Researcher: The target is a bacterial methylated-DNA--protein-cysteine methyltransferase, a DNA repair protein. The site is a helical stretch with neighbouring strands and a loop, and the binder is a nanobody, numbered sequentially rather than by an antibody scheme.

Target: MENFKYSYLQSPIGKLLLVRSRKGLKHIVFERNILRFFHETNSKQDCNELIEDNTALELIKQQLEEYFCEKRYRFKIQLDISVPPFYLKVMQEVLTIPYGKVRSYKEIADRINNPKAFRAVGSANANNTIPIIIPCHRVICHSGALGGYGGGLKIKKYLLKNEGVI

Starting binder: EVQLVESGGGVVQPGGSLRLSCAASGFLLYRYIEYWYRQAAGIERELIAAIIRNGDTLYVDSVKGRFTISRDNSENTMYLQMNSLRAEDTGLYYCATKLGRGSGRKEFYWGQGTLVTVSS

Folding the sequences together gives this model.
């Protein structure tokens, strides 16, 4: 059984927990969710162990630091996305939203050829395991309202403002 | 036999402080993740804090800055220092951990709870 590596990154939006496997970056966890993340991971029978390893996450931290300093607009990071097929389709489409641009939930649903599924797109975004890099903060309501966000609306507003959207 | 025993609860006025203890036997605290929960009357147990193996401490927003976990490995005891207590902090406080004994399934182990009452 593979042990996952983790490290913390201090950021303008708080402390981030970064978790990787041998395949790549697996989780980014916002500060408010870190306790729940450890609890849920530890609660699973025969779960992978989380081992602190700052070196294993160094290059990923560097790219995130560059993003927060407005010196990086695209990430070059291998991702380990383990989600149901529908969520994967949504995340793959969300990945195409450029820095400084937004899409609506309805537009995402249209782009995955399931135009009636905009509520389900919202659910997929809520279960985004690698926020910021999979940029679910760039998905908003067609009305212009922000919608929800796993890290809270304060963080969503910060990320959009950082990118010049708002 | 795995046991967790909480102590240190009591009655305190708003703004006051209490220090809870969680004494462990049958296992070593530093080898596992330890949790603090609380339960107000009529409500499900709420996870409020944890200390992980490397000693890092984690808190929910409602207690962050007011509560501090510490651990004394020589006494195999974990503590919860609670400052600036509020009426909504009233409840039974439990410590818990998850571990496996022998070849069995990993299970949560709980103490009996210690009552904290914050009232004027």
């Amino acid at each position: 059984m593979e042990n996952f590596k983790y490290s913390y990154l201090q950021s303008p939006i708080g402390k981030l927990l970064l978790v990787r496997s041998r395949k790549g970056l697996k989780h980014i966890v916002f500060e408010r969710n870190i306790l729940r993340f450890f609890h849920e991971t530890n609660s699973k029978q025969d779960c992978n162990e989380l081992i602190e390893d700052n070196t294993a996450l160094e290059l990923i931290k560097q790219q995130l630091e560059e993003y927060f300093c407005e010196k990086r607009y695209r990430f070059k990071i291998q991702l380990d996305i383990s989600v149901p097929p529908f969520y994967l389709k949504v995340m793959q489409e969300v990945l195409t939203i450029p820095y400084g641009k937004v899409r609506s939930y309805k537009e995402i649903a249209d782009r995955i050829n399931n135009p009636k599924a905009f509520r389900a797109v919202g659910s997929a975004n809520a279960n985004n395991t690698i926020p910021i890099i999979i940029p679910c903060h760039r998905v908003i309501c067609h009305s212009g309202a922000l919608g929800g966000y796993g890290g809270g609306l304060k963080i969503k507003k910060y990320l959009l403002k950082n990118e010049g959207v708002i | 036999e795995v046991q967790l025993v909480e102590s240190g609860g009591g009655v305190v006025q708003p703004g006051g402080s209490l220090r809870l203890s969680c004494a462990a036997s049958g296992f070593l605290l530093y080898r596992y993740i330890e949790y603090w929960y609380r339960q107000a009357a009529g409500i499900e147990r709420e996870l409020i804090a944890a200390i992980i193996r490397n000693g890092d401490t984690l808190y929910v927003d409602s207690v962050k800055g007011r509560f501090t976990i510490s651990r004394d490995n020589s006494e195999n005891t974990m503590y919860l220092q609670m400052n600036s207590l509020r009426a909504e902090d009233t409840g039974l406080y439990y410590c818990a951990t998850k571990l496996g004994r022998g070849s069995g399934r990993k299970e949560f182990y709980w103490g009996q709870g210690t009552l904290v009452t914050v009232s004027s």

Modeller: The structures and binding effects are all computed, so experiments could show something different.

Researcher: The first mutant carries I33R and L58A. Binder I33, in CDR1, rests against target N42, while L58, in CDR2, covers target I34, L35 and F38. Do these edits hurt binding?

Modeller: Yes, they hurt predicted binding. No reliable pose emerges, so contacts cannot explain the loss, and neither edit can be blamed alone. The start remains the incumbent, the best design so far and the base for each new mutant.

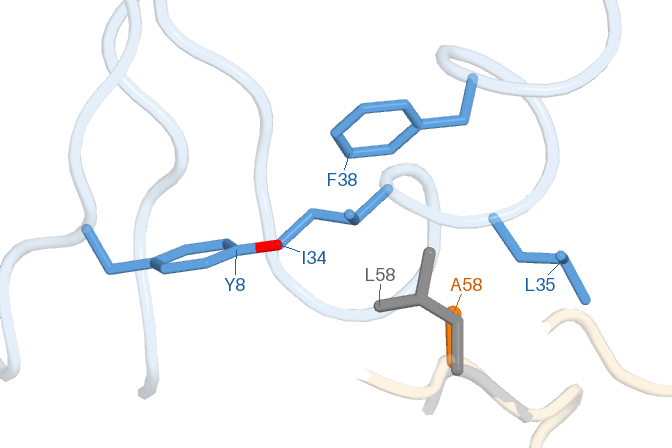
L58A overlaid on the earlier pose, with the old side chain gray, the new one orange and target Y8, I34, L35 and F38 blue. Dashes in these pictures mark polar contacts in a single prediction; a bond that most other predictions lack is treated as absent in the text.

Researcher: Binder I52, in CDR2, touches target F38, as L58 does. Does I52Y with L58R weaken binding?

Modeller: Yes, the predicted weakening is large. The binder's placement is uncertain, but a bulky ring and a positive charge may together suit this hydrophobic patch poorly.

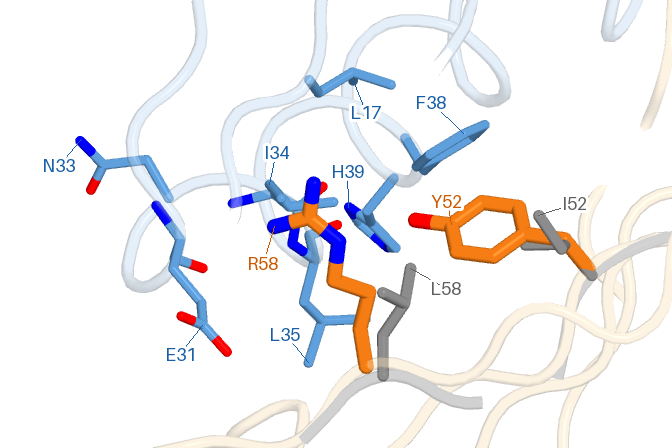
I52Y and L58R overlaid on the earlier pose, near target I34, L35 and F38.

Researcher: Binder F108, in CDR3, lies against target H39. Is F108M, with L58A at the hydrophobic patch, an improvement over the incumbent?

Modeller: No, it is predicted to be a long step backward. Both edits reshape contacts with the target helix, but there is no dependable structure to show why they cost so much.

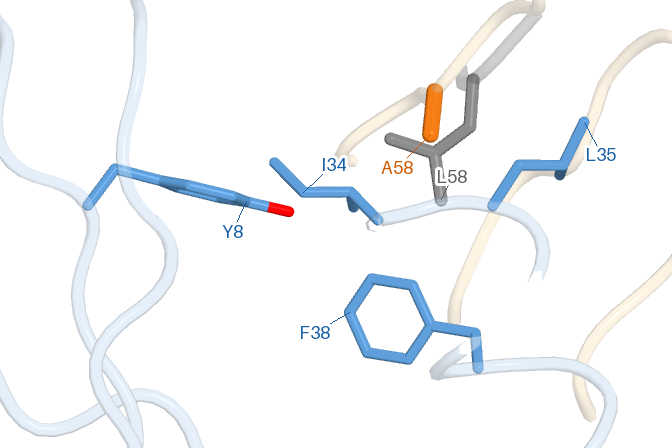
L58A beside target Y8, I34, L35 and F38.

Researcher: Binder G100, in CDR3, has no lasting contact with the target. Were the binder to carry G100R, how would it fare?

Modeller: Better, by prediction, and this mutant becomes the incumbent. R100 hydrogen-bonds to the backbone of target Q45. Its long side chain probably helps by bringing a donor to a loop that glycine cannot reach.

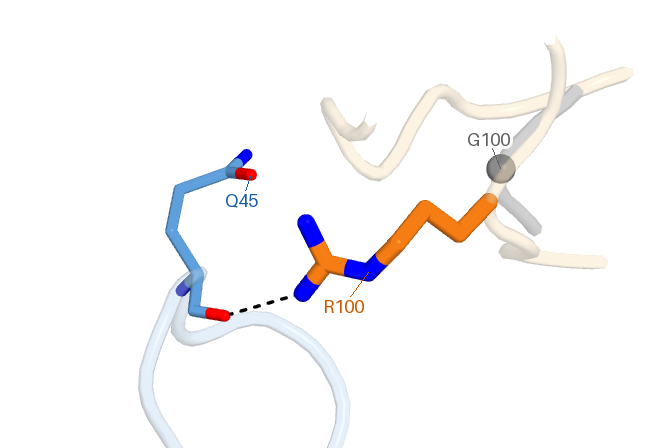
G100R beside target Q45.

Researcher: Next, L58A shortens the side chain on the hydrophobic patch, and G104S changes a CDR3 residue with no stable target contact. Does the pair improve or worsen binding?

Modeller: It greatly worsens predicted binding. The mutant cannot be placed with confidence, so lost packing and altered loop flexibility remain only possibilities.

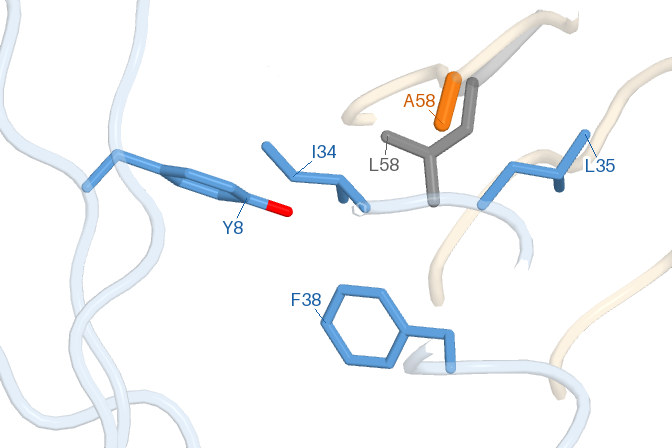
L58A with target Y8, I34, L35 and F38.

Researcher: Binder I52 meets target F38, and R100 holds the backbone of target Q45. Do I52L and R100S hurt binding?

Modeller: Yes, modelled binding suffers. L52 still meets target F38, but S100 makes no consistent contact. A bond to the backbone of target N42 also passes from binder K106 to K98. Losing arginine's reach is a likely cause, though I52L may contribute.

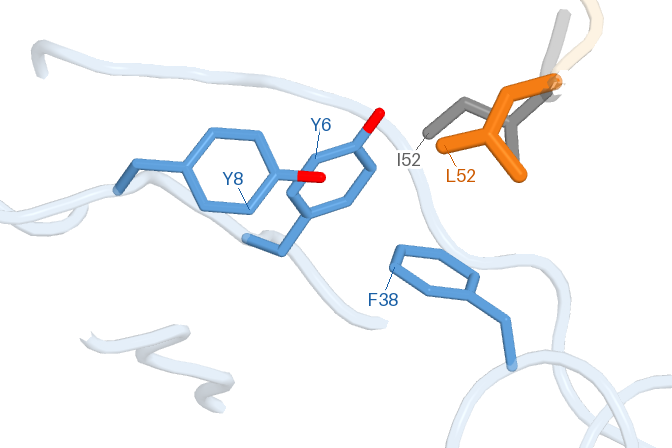
I52L near target Y6, Y8 and F38.

Researcher: In the incumbent, F108 only grazes target H39 and S43, while L58 spans target I34, L35 and F38. Does L58A with F108Q weaken binding?

Modeller: Yes, it is predicted to. A58 reaches only target L35, Q108 finds no steady partner, and binder K98 loses its bond to the backbone of target S43. Thinner coverage of the helix plausibly matters here.

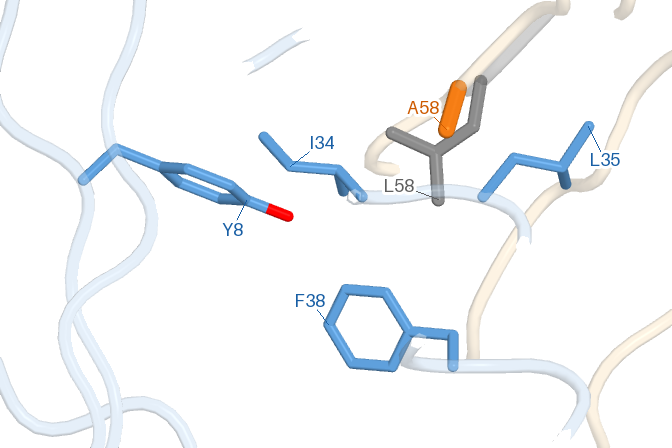
L58A facing target Y8, I34, L35 and F38.

Researcher: Binder K106, in CDR3, bonds to the backbone of target N42 and, through its own backbone, to target Q45. Is K106N, with L58F on the hydrophobic patch, an improvement?

Modeller: No, the prediction is far worse, with no trustworthy pose. Phenylalanine might crowd the patch, or asparagine might lack lysine's reach, but these effects cannot be separated.

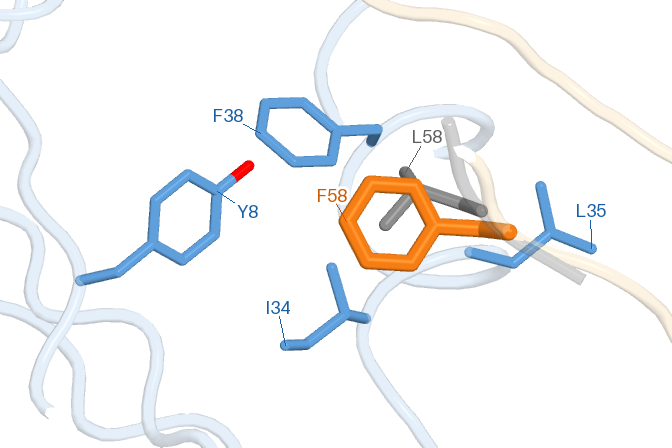
L58F beside target Y8, I34, L35 and F38.

Researcher: Binder K98, in CDR3, leans on target S43 and bonds to its backbone, while F108 brushes target H39 and S43. How would a binder with K98E and F108Y fare?

Modeller: It is expected to fare worse. E98 keeps those contacts and adds hydrogen bonds to target N42 and S43, and Y108 packs against and bonds to target H39. However, binder Y35 loses its bond to target N42, and binder R100 and K106 lose theirs to target Q45. The new bonds seem not to repay the disturbance around them.

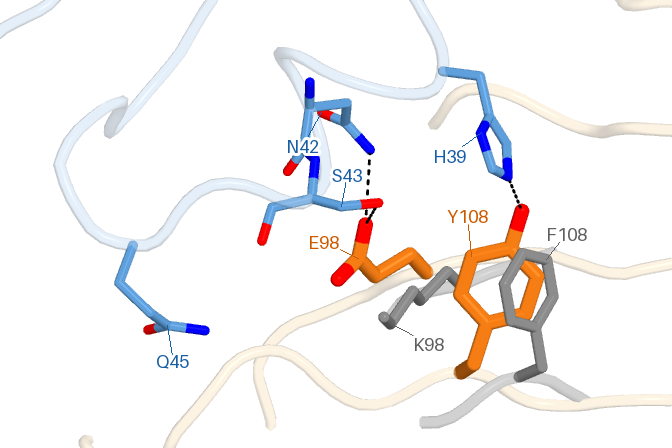
K98E and F108Y near target H39, N42, S43 and Q45.

Researcher: Binder I52 sits against target F38, whereas S103, in CDR3, has no regular partner on the target. Can you tell me whether I52L with S103P improves or worsens binding?

Modeller: It worsens computed binding. L52 stays on target F38 and P103 remains unengaged. Binder K106 gains a bond to the backbone of target K44, but R100 loses its bond to target Q45. Proline may reshape the loop, although both mutants with I52L fall behind, so leucine is also suspect.

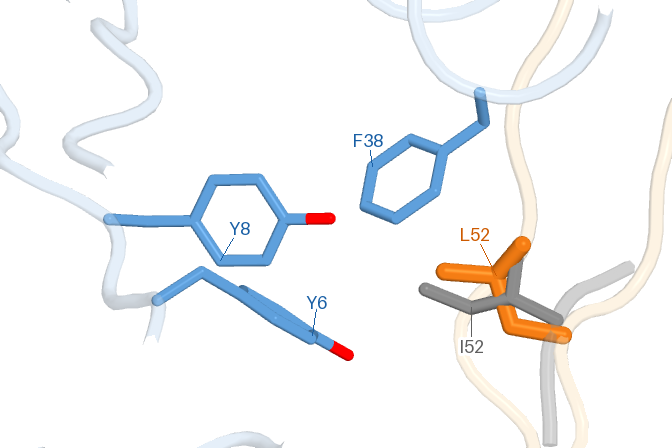
I52L with target Y6, Y8 and F38.

Researcher: Does L58M alone, replacing the leucine on target I34, L35 and F38, hurt binding?

Modeller: Yes, predicted binding drops. Methionine touches the same residues, so the contacts do not explain it. Its longer, more flexible chain may cost more to hold in place.

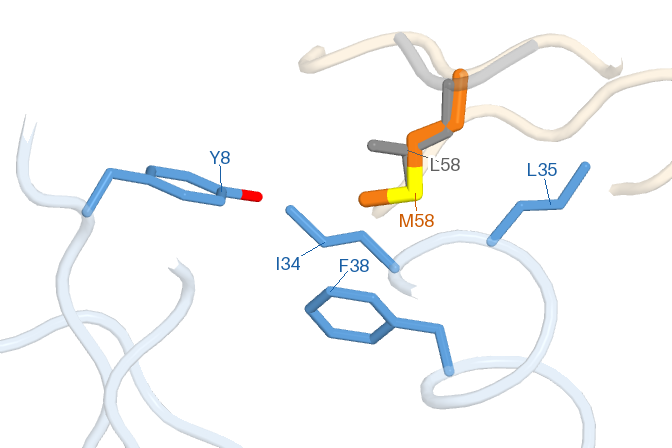
L58M beside target Y8, I34, L35 and F38.

Researcher: Binder N54, in CDR2, hydrogen-bonds to target Y6 and E52, and R105, in CDR3, skims target Q45. Do N54V and R105S weaken binding?

Modeller: Yes, in the model they do. V54 hardly reaches either partner. S105 settles against target Q45, while target N42 gains packing from binder K98 but loses its backbone bond with binder K106. Valine's side chain cannot hydrogen-bond, which may explain part of the decline.

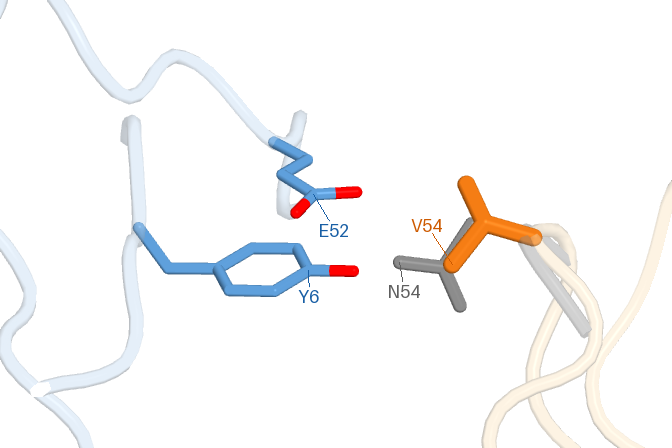
N54V near target Y6 and E52.

Researcher: Binder K98 contacts target S43 and its backbone, and F108 lightly touches target H39 and S43. Is the mutant with K98I and F108Q an improvement?

Modeller: Yes, a predicted improvement, and both edits join R100 in the incumbent. I98 nestles against target N42 and S43, and Q108 hydrogen-bonds to target H39. Binder R100 adds a bond to target Q45, and K106 one to the backbone of target K44. Compact packing beside a polar partner may seat CDR3 better, but the credit belongs to the pair.

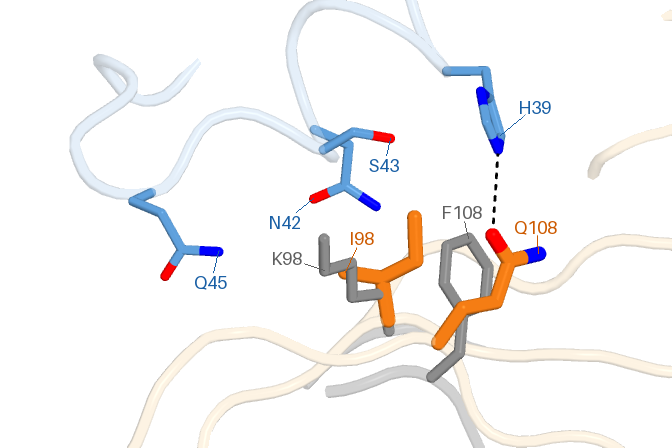
K98I and F108Q near target H39, N42, S43 and Q45.

Researcher: Binder R53, in CDR2, forms a salt bridge with target E49. Were the binder to carry R53P, how would it compare?

Modeller: Its predicted binding is about on par, so the incumbent stays. P53 has no persistent contact, and bonds from binder R100 to target Q45 and binder Q108 to target H39 also disappear. The contacts do not explain this tolerance, though salt bridges often contribute little where water competes for the charges.

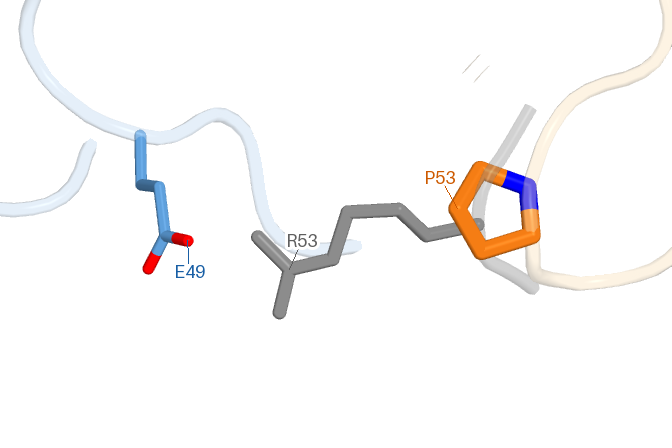
R53P beside target E49.

Researcher: Binder Y35, in CDR1, presses on target H39 and hydrogen-bonds to target N42. Does Y35P improve or worsen binding?

Modeller: It worsens predicted binding. P35 still touches target H39 but makes no bond to target N42, and the same R100 and Q108 bonds vanish. Since R53P tolerates losing those, the missing tyrosine or proline's strain on the backbone is the likelier cause.

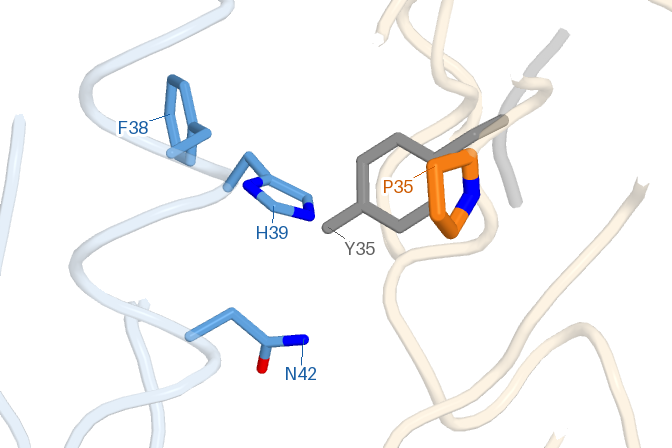
Y35P near target F38, H39 and N42.

Researcher: Binder I33 touches target N42, and L58 lies across target I34, L35 and F38. Do I33Y and L58A hurt binding?

Modeller: No, they are predicted to help, and both enter the incumbent. Y33 reaches target F38 as well as N42, and A58 keeps leucine's partners. Binder D56 now hydrogen-bonds to target Y6 and Y8 and rests against the latter. Every other mutant with L58A loses ground, so alanine may work only in context, perhaps letting CDR2 settle closer while tyrosine adds support on the helix. Neither edit appears alone.

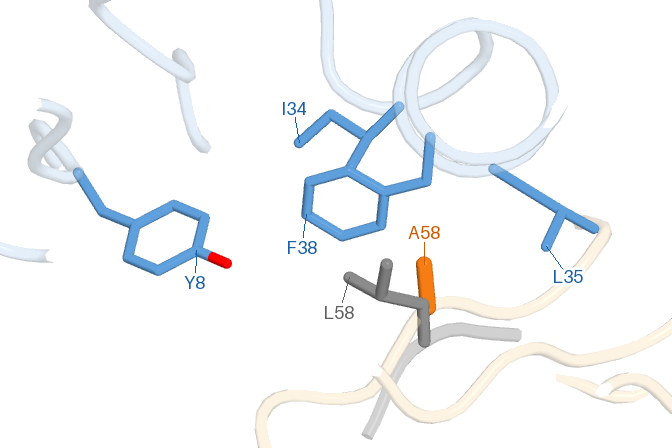
L58A among target Y8, I34, L35 and F38.

Researcher: Which design ranks highest overall?

Modeller: This last one, carrying I33Y, L58A, K98I, G100R and F108Q. It is predicted to bind far better than the start, with a confidently modelled interface.

Final binder: EVQLVESGGGVVQPGGSLRLSCAASGFLLYRYYEYWYRQAAGIERELIAAIIRNGDTAYVDSVKGRFTISRDNSENTMYLQMNSLRAEDTGLYYCATILRRGSGRKEQYWGQGTLVTVSS

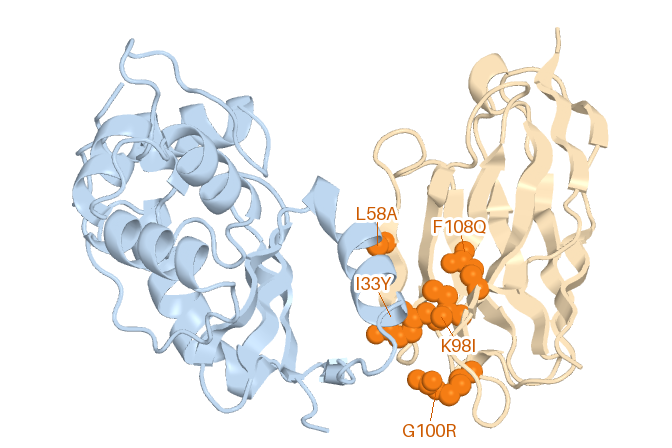
The final complex, with the target pale blue, the binder pale orange and side chains that differ from the start as orange spheres.

Researcher: What does this target want from a binder?

Modeller: The predictions favor hydrophobic cover for target I34, L35 and F38, supplied by binder Y33, L47, I52 and A58, with alanine favored only alongside Y33. Further along the helix, target H39 and N42 take hydrogen bonds from binder Y35, Y37 and Q108, with compact, nonpolar I98 beside them.

At the target loop around Q45, they favor long donors that reach the backbone, as binder R100 and K106 do. At the strands, short polar side chains, binder N54 and D56, meet target Y6, Y8 and E52. The salt bridge to target E49 looks dispensable.

They argue against proline at binder position 35 and methionine at 58. Less certainly, because the edits come paired, they also disfavor arginine at 33, bulky or charged residues at 58, glutamate at 98, and replacing I52, N54 or K106.